# Side-chain changes at a nanobody interface with ClpS

The nanobody examined here covers a patch of the bacterial Clp protease adaptor ClpS where an acidic loop meets helices bearing exposed aromatic side chains. All structures and effects described below are computed predictions, plausible but untested by experiment.

Target sequence: MNSGWETYSPVVDEQTKTEKSPSDSTTLDSPMRVILFNDDIHTFDEVIAQLIKATGCTSSKAEALAWEVHTTGKAVCYEGELSECLRVSGVLEEIGLHTQIEP

Starting nanobody: QVQLVESGGGLVQAGGSLRLSCAASGAAFPLYAMTWFRQAPGKEREFVAAVTSSSGSTTYLPSVKGRFTISRDNAKNTVYLQMSSLKPEDTAVYYCGGLKSRSIRFNADYYYWGQGTQVTVSS

Here is the predicted structure of the unmutated complex.
């Protein structure tokens, strides 16, 4: 409750969700996904390097993701909470890659 | 000039197996990646599997995962596709493809292509 529905006279405290345990936030923290889309302007080297930079994955994983993007048109390259997905998407888009964040 | 030659296609009953081979010749050095694509009559070419020379990373079309295995012999610039548990929907011409290096853009126009080998799966 923090308690959401109670009583109130609540001062609205909406963005400061008063301090709830992470276990309670698993539904609110349902993983978001960063989708990376194919294009015809980047090289494999560029995509692999940027995936490593954005996600910290191994080079083998980045290569596998780049191949999935290349061959199927898109791939989920990261899963995590929204703030992390926004950071990852932002790093990928620094070089003009196209991304989308989905639940 | 690189040439890719597929072999190993044929007629097989559903549930059966085939092994496709693709040899690259004429390359001055190993190709970065070798791939299999397939095309059934009236359909667009569809990716099947890929393997890289650098890390050996493999990628598969989801509908063939667990049934097909791609492997390569880097010294011979040859790729294999072991196909098992074949289904009539696997019927297609299978094309070997190759990418020269990782400096190549995400663009199918830069692939080297073979002539294809027919795979027919009967019920």
């Amino acid at each position: 409750m923090n308690s959401g529905w109670e009583t109130y006279s609540p001062v609205v405290d909406e963005q400061t969700k008063t301090e709830k345990s992470p276990s309670d936030s698993t539904t609110l923290d349902s993983p978001m996904r960063v989708i990376l889309f194919n294009d015809d302007i980047h090289t494999f080297d560029e995509v692999i390097a940027q995936l490593i930079k954005a996600t910290g994955c191994t080079s083998s994983k980045a290569e596998a993701l780049a191949w999935e993007v290349h061959t199927t048109g898109k791939a989920v390259c990261y899963e995590g909470e929204l703030s992390e997905c926004l950071r990852v998407s932002g790093v990928l888009e620094e070089i003009g890659l196209h991304t989308q964040i989905e639940p | 000039q690189v040439q890719l030659v597929e072999s190993g296609g044929g007629l097989v009953q559903a549930g059966g197996s085939l092994r496709l081979s693709c040899a690259a010749s004429g390359a001055a050095f190993p190709l970065y990646a070798m791939t299999w694509f397939r095309q059934a009559p009236g359909k667009e070419r569809e990716f099947v599997a890929a393997v890289t020379s650098s890390s050996g990373s493999t990628t598969y079309l989801p509908s063939v995962k667990g049934r097909f295995t791609i492997s390569r012999d880097n010294a011979k610039n040859t790729v294999y596709l072991q196909m098992s548990s074949l289904k009539p929907e696997d019927t297609a011409v299978y094309y070997c493809g190759g990418l020269k290096s990782r400096s190549i853009r995400f663009n199918a126009d830069y692939y080297y292509w073979g002539q294809g080998t027919q795979v027919t799966v009967s019920s």

Residues are numbered sequentially along each chain, without an antibody numbering scheme. The target's loop contributes Asn38, Asp39, Asp40, His42 and Thr43. One helical stretch presents Phe44, Asp45 and Val47, and another runs from Glu63 through Trp67 to His70 and Thr71. Every change is made in the binder and judged against the baseline, the best design up to that round.

## 1. Positions 32 and 102

Phenylalanine goes in place of Tyr32, which hydrogen-bonds to the target's Glu63 and Trp67, and serine in place of Arg102, which forms a salt bridge with its Asp45. Predicted affinity falls sharply, and the starting design remains the baseline. No reliable complex emerges, perhaps because two polar anchors are lost at once.

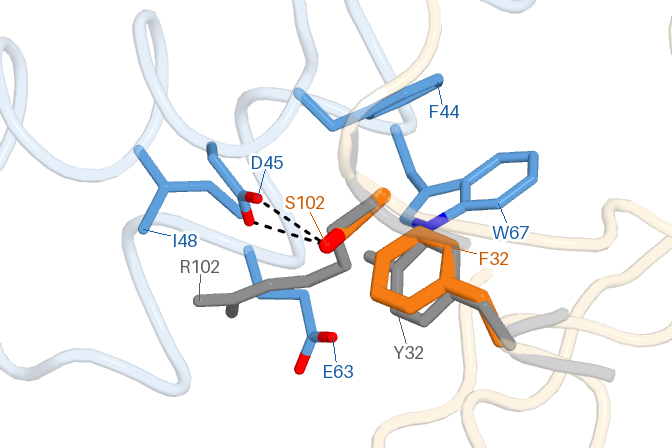
Phe32 and Ser102 are shown with the target's Phe44, Asp45, Glu63 and Trp67, with old side chains gray, new ones orange and target residues blue. The close-ups each come from a single predicted structure, whose polar contacts are dashed; the text counts only contacts that most of the models share.

## 2. Positions 102 and 104

Serine in place of Arg102, the partner of the target's Asp45, now accompanies methionine in place of Ile104, which only grazes its Thr43 and Phe44. Predicted binding is stronger, and both changes enter the baseline. Ser102 keeps the main-chain bonds to Phe44 and Asp45 and hydrogen-bonds to Asp45, while Met104 adds a main-chain bond to Phe44. The salt bridge thus seems dispensable here.

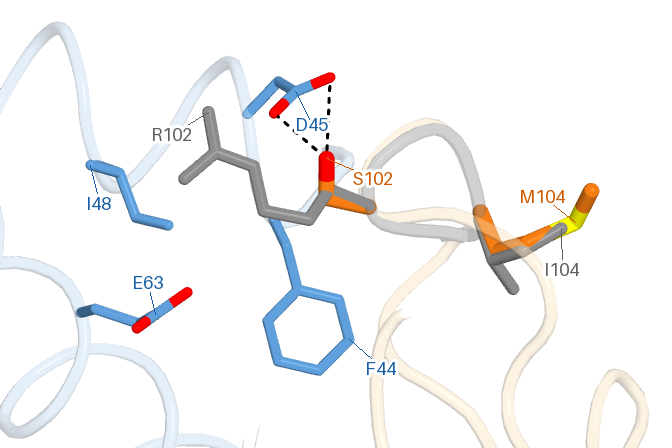
Ser102 and Met104 appear with the target's Phe44 and Asp45.

## 3. Positions 35 and 52

This round puts methionine in place of Thr35 and aspartate in place of Thr52. Both threonines touch the target's Trp67, and Thr52 hydrogen-bonds to its Glu63. Predicted binding is far weaker, so neither change is kept. The model finds no dependable pose; aspartate may repel Glu63, and methionine may crowd Trp67.

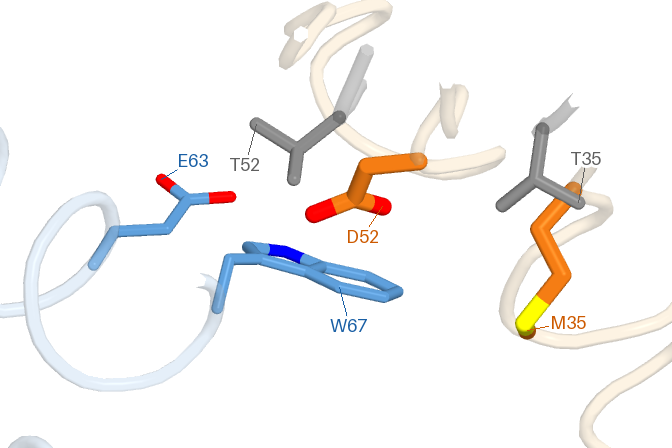
Met35 and Asp52 are drawn with the target's Glu63 and Trp67.

## 4. Positions 50, 59 and 106

Valine goes in place of Ala50 and glycine in place of Thr59, both neighbors of the target's Trp67. Tyrosine replaces Phe106, which lies against its Phe44, Val47, Ala66 and His70. Predicted affinity falls steeply and the baseline stands. The placement becomes uncertain, possibly because the fit around Trp67 is disturbed or a hydroxyl enters a largely nonpolar site.

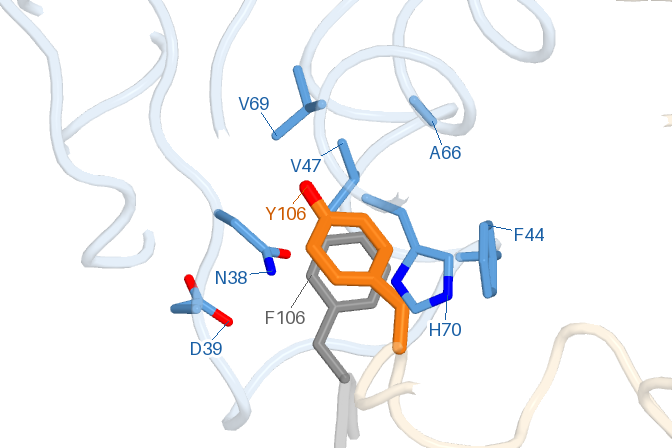
Tyr106 is shown with the target's Phe44, Val47, Ala66 and His70.

## 5. Positions 32, 52 and 57

The changes are phenylalanine in place of Tyr32, arginine in place of Thr52 and tryptophan in place of Ser57. The first two old residues hydrogen-bond to the target's Glu63, which Ser57 only brushes. Predicted binding is much stronger, and all three are carried forward.

The binder shifts its pose. Arg52 forms salt bridges with the target's Asp45 and Glu63, Phe32 rests on Phe44, and Trp57 covers Ser59, Ser60 and Glu63. The binder's Ser54 and Ser55 release Glu63, while its Phe47 reaches Trp67, its Thr59 reaches Ala64 and the main chain of its Met104 bonds to Asn38. No change is isolated, but arginine's hold on both acids could explain why Phe32 is tolerated here, unlike in round 1.

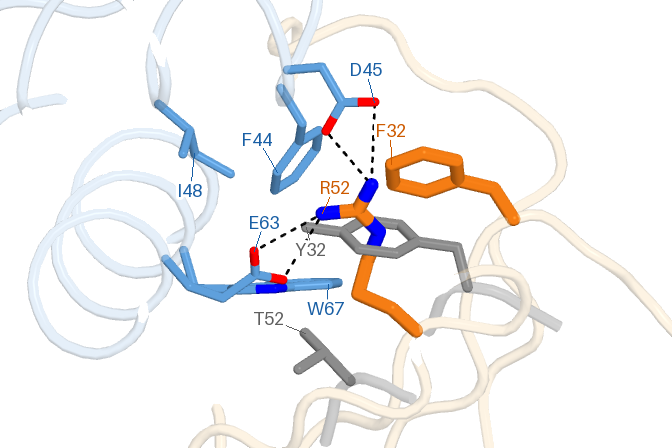
Arg52 and Phe32 appear with the target's Phe44, Asp45, Glu63 and Trp67.

## 6. Positions 59 and 103

Arginine goes in place of Thr59, which touches the target's Ala64 and Trp67, and aspartate in place of Ser103, which skims its loop around Asp40. Predicted affinity falls a long way, and both are discarded. Yet Arg59 gains a salt bridge with Glu68 and a bond to Ala64's main chain. The contacts do not explain the loss, although Asp103 may be unwelcome beside an acidic loop.

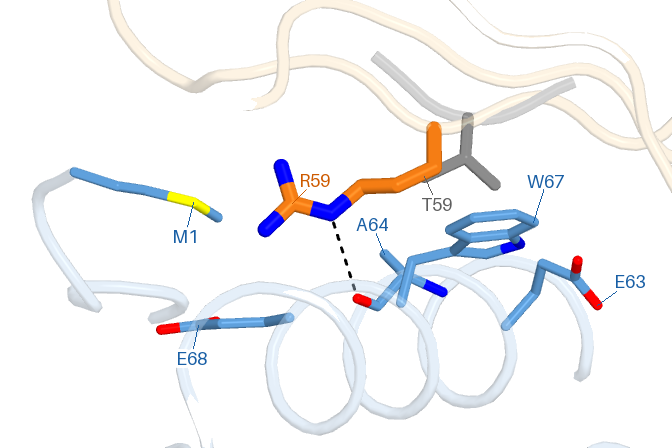
Arg59 is drawn with the target's Ala64, Trp67 and Glu68.

## 7. Positions 29, 57 and 103

Serine goes in place of Phe29, which has no lasting target contact, and in place of Trp57, which covers the target's Ser59, Ser60 and Glu63. Glycine replaces the lightly engaged Ser103. Predicted affinity rises, making this the baseline. Ser29 stays clear of the target, and Ser57 and Gly103 only graze it, so contacts offer no explanation. Glycine might ease the shape of CDR3, and the tryptophan appears unnecessary.

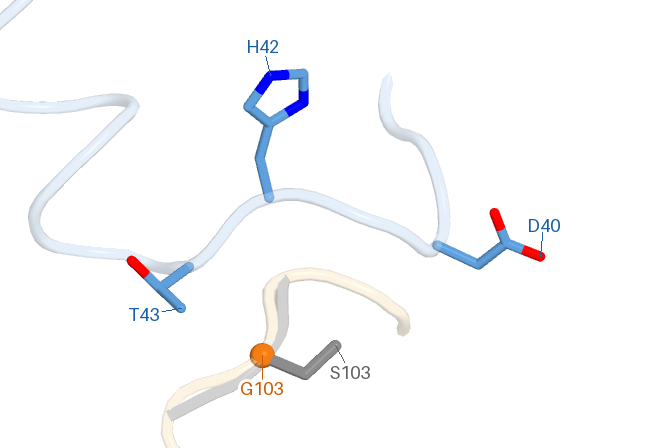
Gly103 is shown with the target's Asp40, His42 and Thr43.

## 8. Positions 52, 99 and 111

Glutamate goes in place of Arg52, the link to the target's Asp45 and Glu63. Methionine replaces Leu99, which touches its Phe44 and Trp67, and arginine replaces Tyr111, which hydrogen-bonds to its His70. The variant is dropped, with far weaker predicted binding. It has no convincing pose, and a negative charge between two acids is a likely contributor.

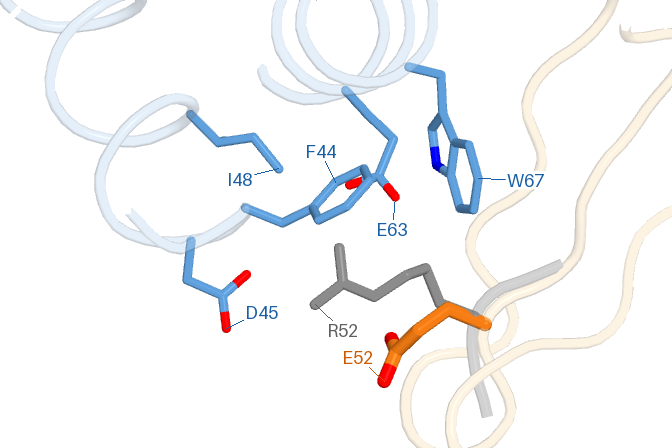
Glu52, laid onto the baseline's pose, appears with the target's Asp45 and Glu63.

## 9. Positions 53, 57 and 108

Threonine goes in place of both Ser53 and Ser57, and glutamate in place of Ala108. Only Ser57 reaches the target, lightly, at Glu63. Predicted affinity is essentially unchanged, and the baseline is retained. Thr57 sits more fully against Glu63 while the other two stay off the interface, suggesting tolerant positions.

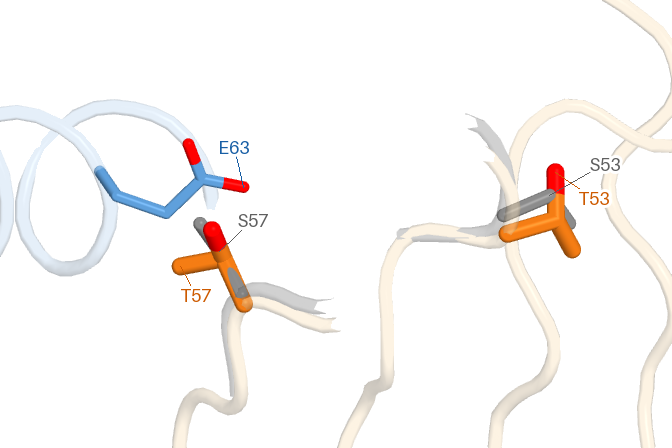
Thr53 and Thr57 are drawn with the target's Glu63.

## 10. Positions 32, 57 and 105

Tyrosine goes in place of Phe32, beside the target's Phe44, and glutamate in place of Ser57, near its Glu63. Isoleucine replaces Arg105, which forms a salt bridge with its Asp40. Predicted affinity falls heavily, and nothing is kept. The complex is poorly defined, plausibly because adding an acid and removing a base both work against this acidic surface.

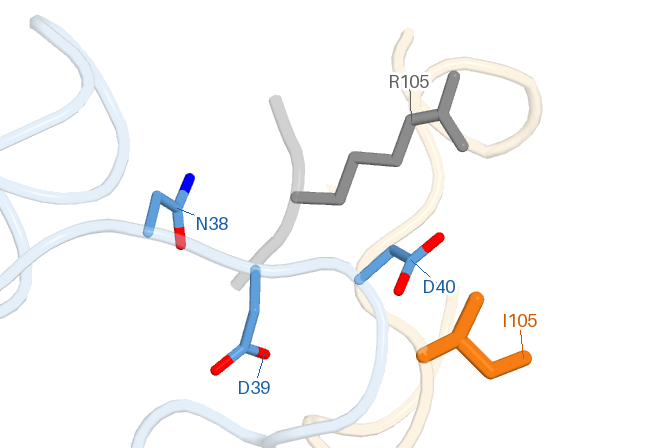
Ile105, laid onto the baseline's pose, is shown with the target's Asn38, Asp39 and Asp40.

## 11. Positions 99 and 106

Phenylalanine goes in place of Leu99, which contacts the target's Phe44 and Trp67, and asparagine in place of Phe106, which by now leans only on its His70. With predicted binding far weaker, the baseline holds. No trustworthy pose results. A ring may fit poorly between the two aromatics, and asparagine offers His70 less surface.

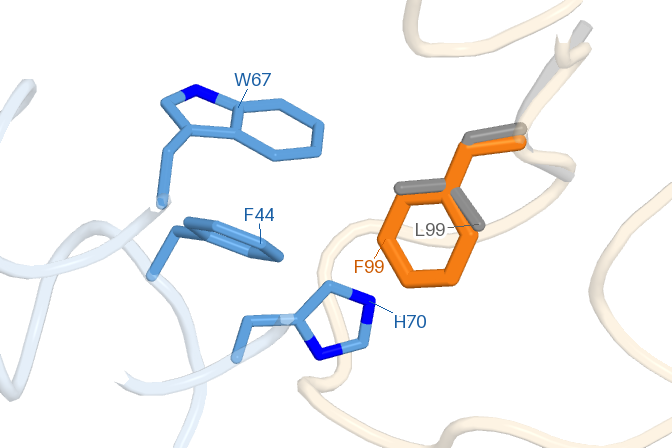
Phe99 appears with the target's Phe44, Trp67 and His70.

## 12. Positions 104 and 105

Leucine goes in place of Met104, and tyrosine in place of Arg105, the partner of the target's Asp40. In the current pose, Met104 nestles among the target's His42, Thr43, Phe44, Val47, Ala66, Val69 and His70, largely the site Phe106 first occupied. Predicted binding is weaker, and the pair is set aside.

Leu104 preserves the main-chain bonds to Asn38, His42 and His70 and touches Asn38, but loses packing against His42, Thr43 and His70. Tyr105 lies against Asp39 and Asp40 without a salt bridge. Either loss could be responsible.

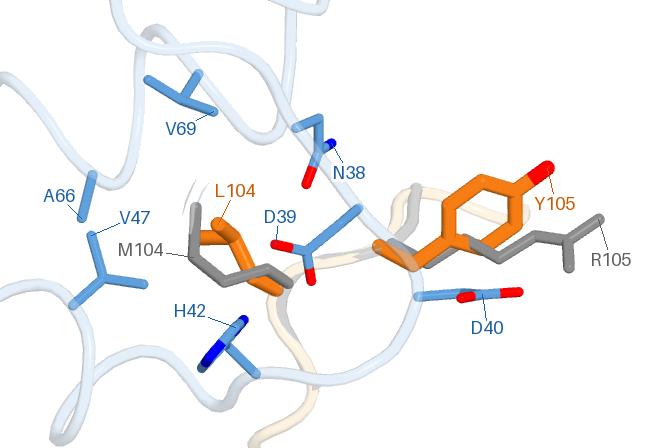
Leu104 and Tyr105 are drawn with the target's Asp39, Asp40, His42, Val47, Ala66 and Val69.

## 13. Positions 50 and 106

Leucine in place of Ala50, against the target's Trp67, is paired with valine in place of Phe106, against its His70. Predicted affinity falls markedly, leaving the baseline intact. The model cannot settle on a pose; leucine may need too much room, while valine may fall short of His70.

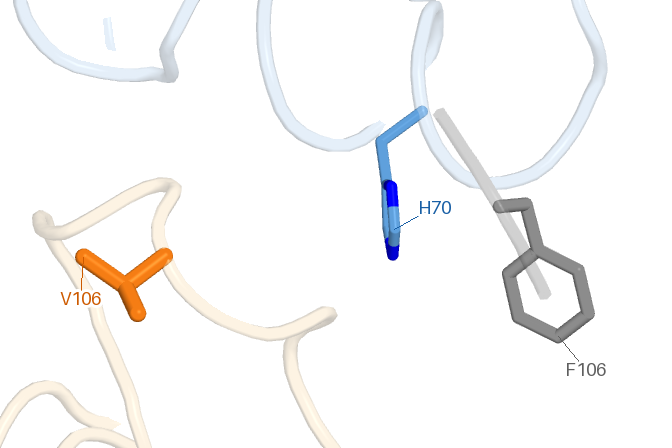
Val106, laid onto the baseline's pose, is shown with the target's His70.

## 14. Positions 50, 103 and 111

Tyrosine goes in place of Ala50, beside the target's Trp67, and asparagine in place of Gly103, which skims its loop. Serine replaces Tyr111, the hydrogen-bond partner of its His70. Much weaker predicted binding rules out the set. No pose is secure, perhaps through crowding at Trp67 or loss of the His70 bond.

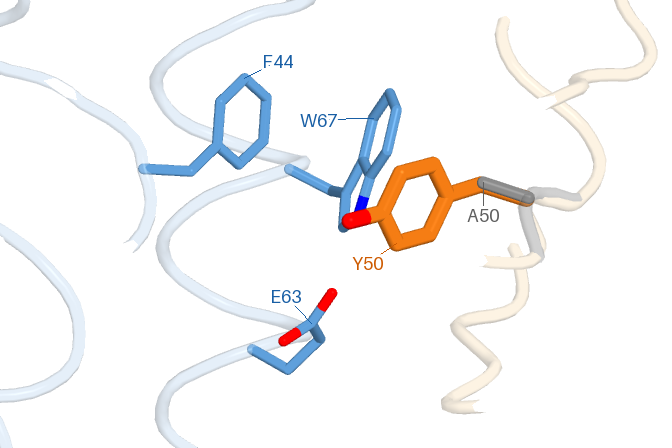
Tyr50, laid onto the baseline's pose, appears with the target's Phe44, Glu63 and Trp67.

## 15. Positions 52, 59 and 104

Leucine goes in place of both Arg52, which bridges the target's Asp45 and Glu63, and Met104, which fills the hollow by its Val47. Asparagine replaces Thr59, beside its Ala64 and Trp67. Predicted affinity falls drastically, and none is adopted. The binder has no clear placement. Since Leu104 allowed one in round 12, the lost salt bridges are a likelier cause.

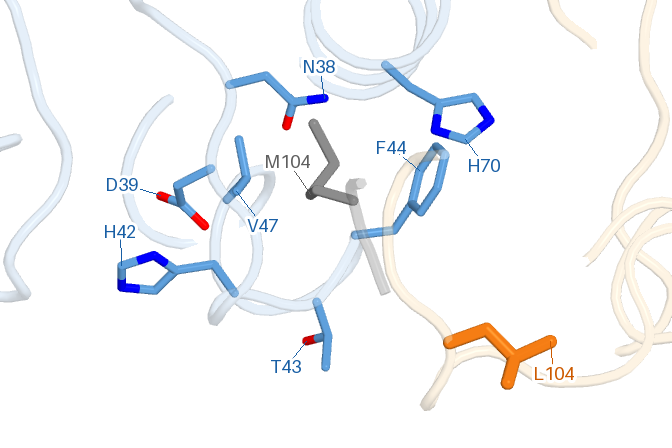
Leu104, laid onto the baseline's pose, is drawn with the target's His42, Phe44, Val47 and His70.

## 16. Positions 32, 50 and 99

This round places tyrosine in place of Phe32, aspartate in place of Ala50 and isoleucine in place of Leu99. The old residues together cover the target's Phe44 and Trp67. Predicted binding is far weaker, and the baseline persists. The pose is unresolved; burying a charge against Trp67 would be costly, though the other changes may contribute.

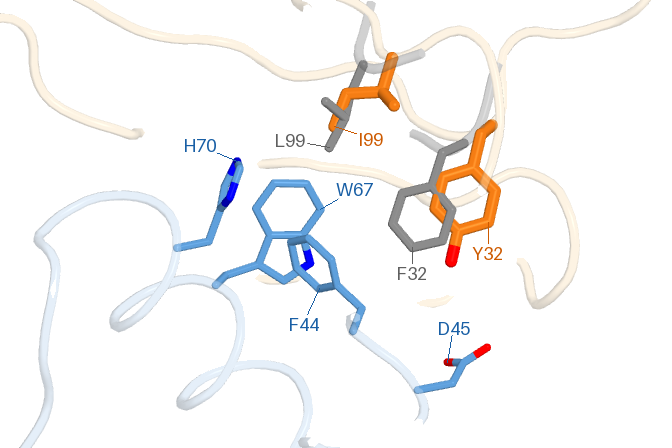
Tyr32 and Ile99, laid onto the baseline's pose, are shown with the target's Phe44 and Trp67.

## 17. Positions 52, 104 and 105

Threonine goes in place of Arg52 and glycine in place of Arg105, the partners of the target's Asp45, Glu63 and Asp40. Isoleucine replaces Met104 in the hollow by its Val47. Predicted affinity falls severely, and the variant is rejected. No credible complex forms, probably reflecting the missing salt bridges and perhaps a poorer fit for branched isoleucine.

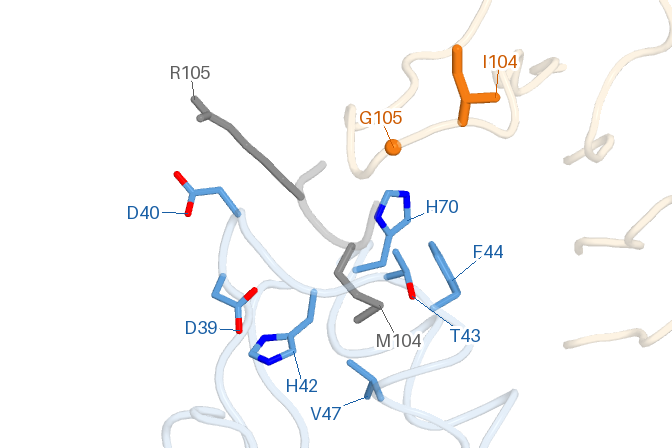
Ile104 and Gly105, laid onto the baseline's pose, appear with the target's Asp40, His42, Phe44 and Val47.

## The resulting design

The round 7 design is best overall, with a confidently modelled interface and much stronger predicted binding than the start. It differs by Ser29, Phe32, Arg52, Ser102, Gly103 and Met104.

Final nanobody: QVQLVESGGGLVQAGGSLRLSCAASGAASPLFAMTWFRQAPGKEREFVAAVRSSSGSTTYLPSVKGRFTISRDNAKNTVYLQMSSLKPEDTAVYYCGGLKSSGMRFNADYYYWGQGTQVTVSS

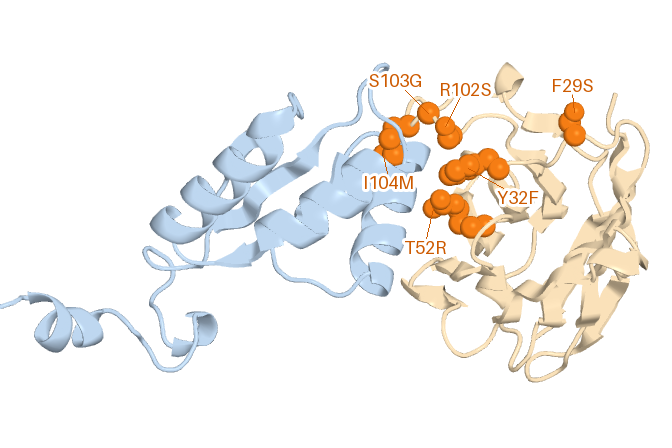
The final complex shows the target in pale blue and the binder in pale orange, with side chains that differ from the start as orange spheres.

## What the predictions favor

Because changes came in groups, each preference is an inference. The predictions favor positive charge facing the target's acids: the binder's Arg52 for Asp45 and Glu63, and its Arg105 for Asp40. They favor flexible, nonpolar methionine at binder position 104, in the hollow lined by Phe44, Val47, Ala66 and Val69, with main-chain bonds from this position and Ser102 securing CDR3.

The target's Trp67 appears best served by the binder's compact Ala33, Thr35, Ala50 and Thr59, together with Phe47 and Leu99. Phe32, in the company of Arg52, joins Leu99 against the target's Phe44, while Phe106 and Tyr111 engage its His70.

The predictions argue against acidic residues at binder positions 52, 57 and 103, anything larger than alanine at 50, and replacing residues 99, 106 or 111. Positions 53 and 108 look more forgiving, and added contacts alone do not ensure higher predicted affinity.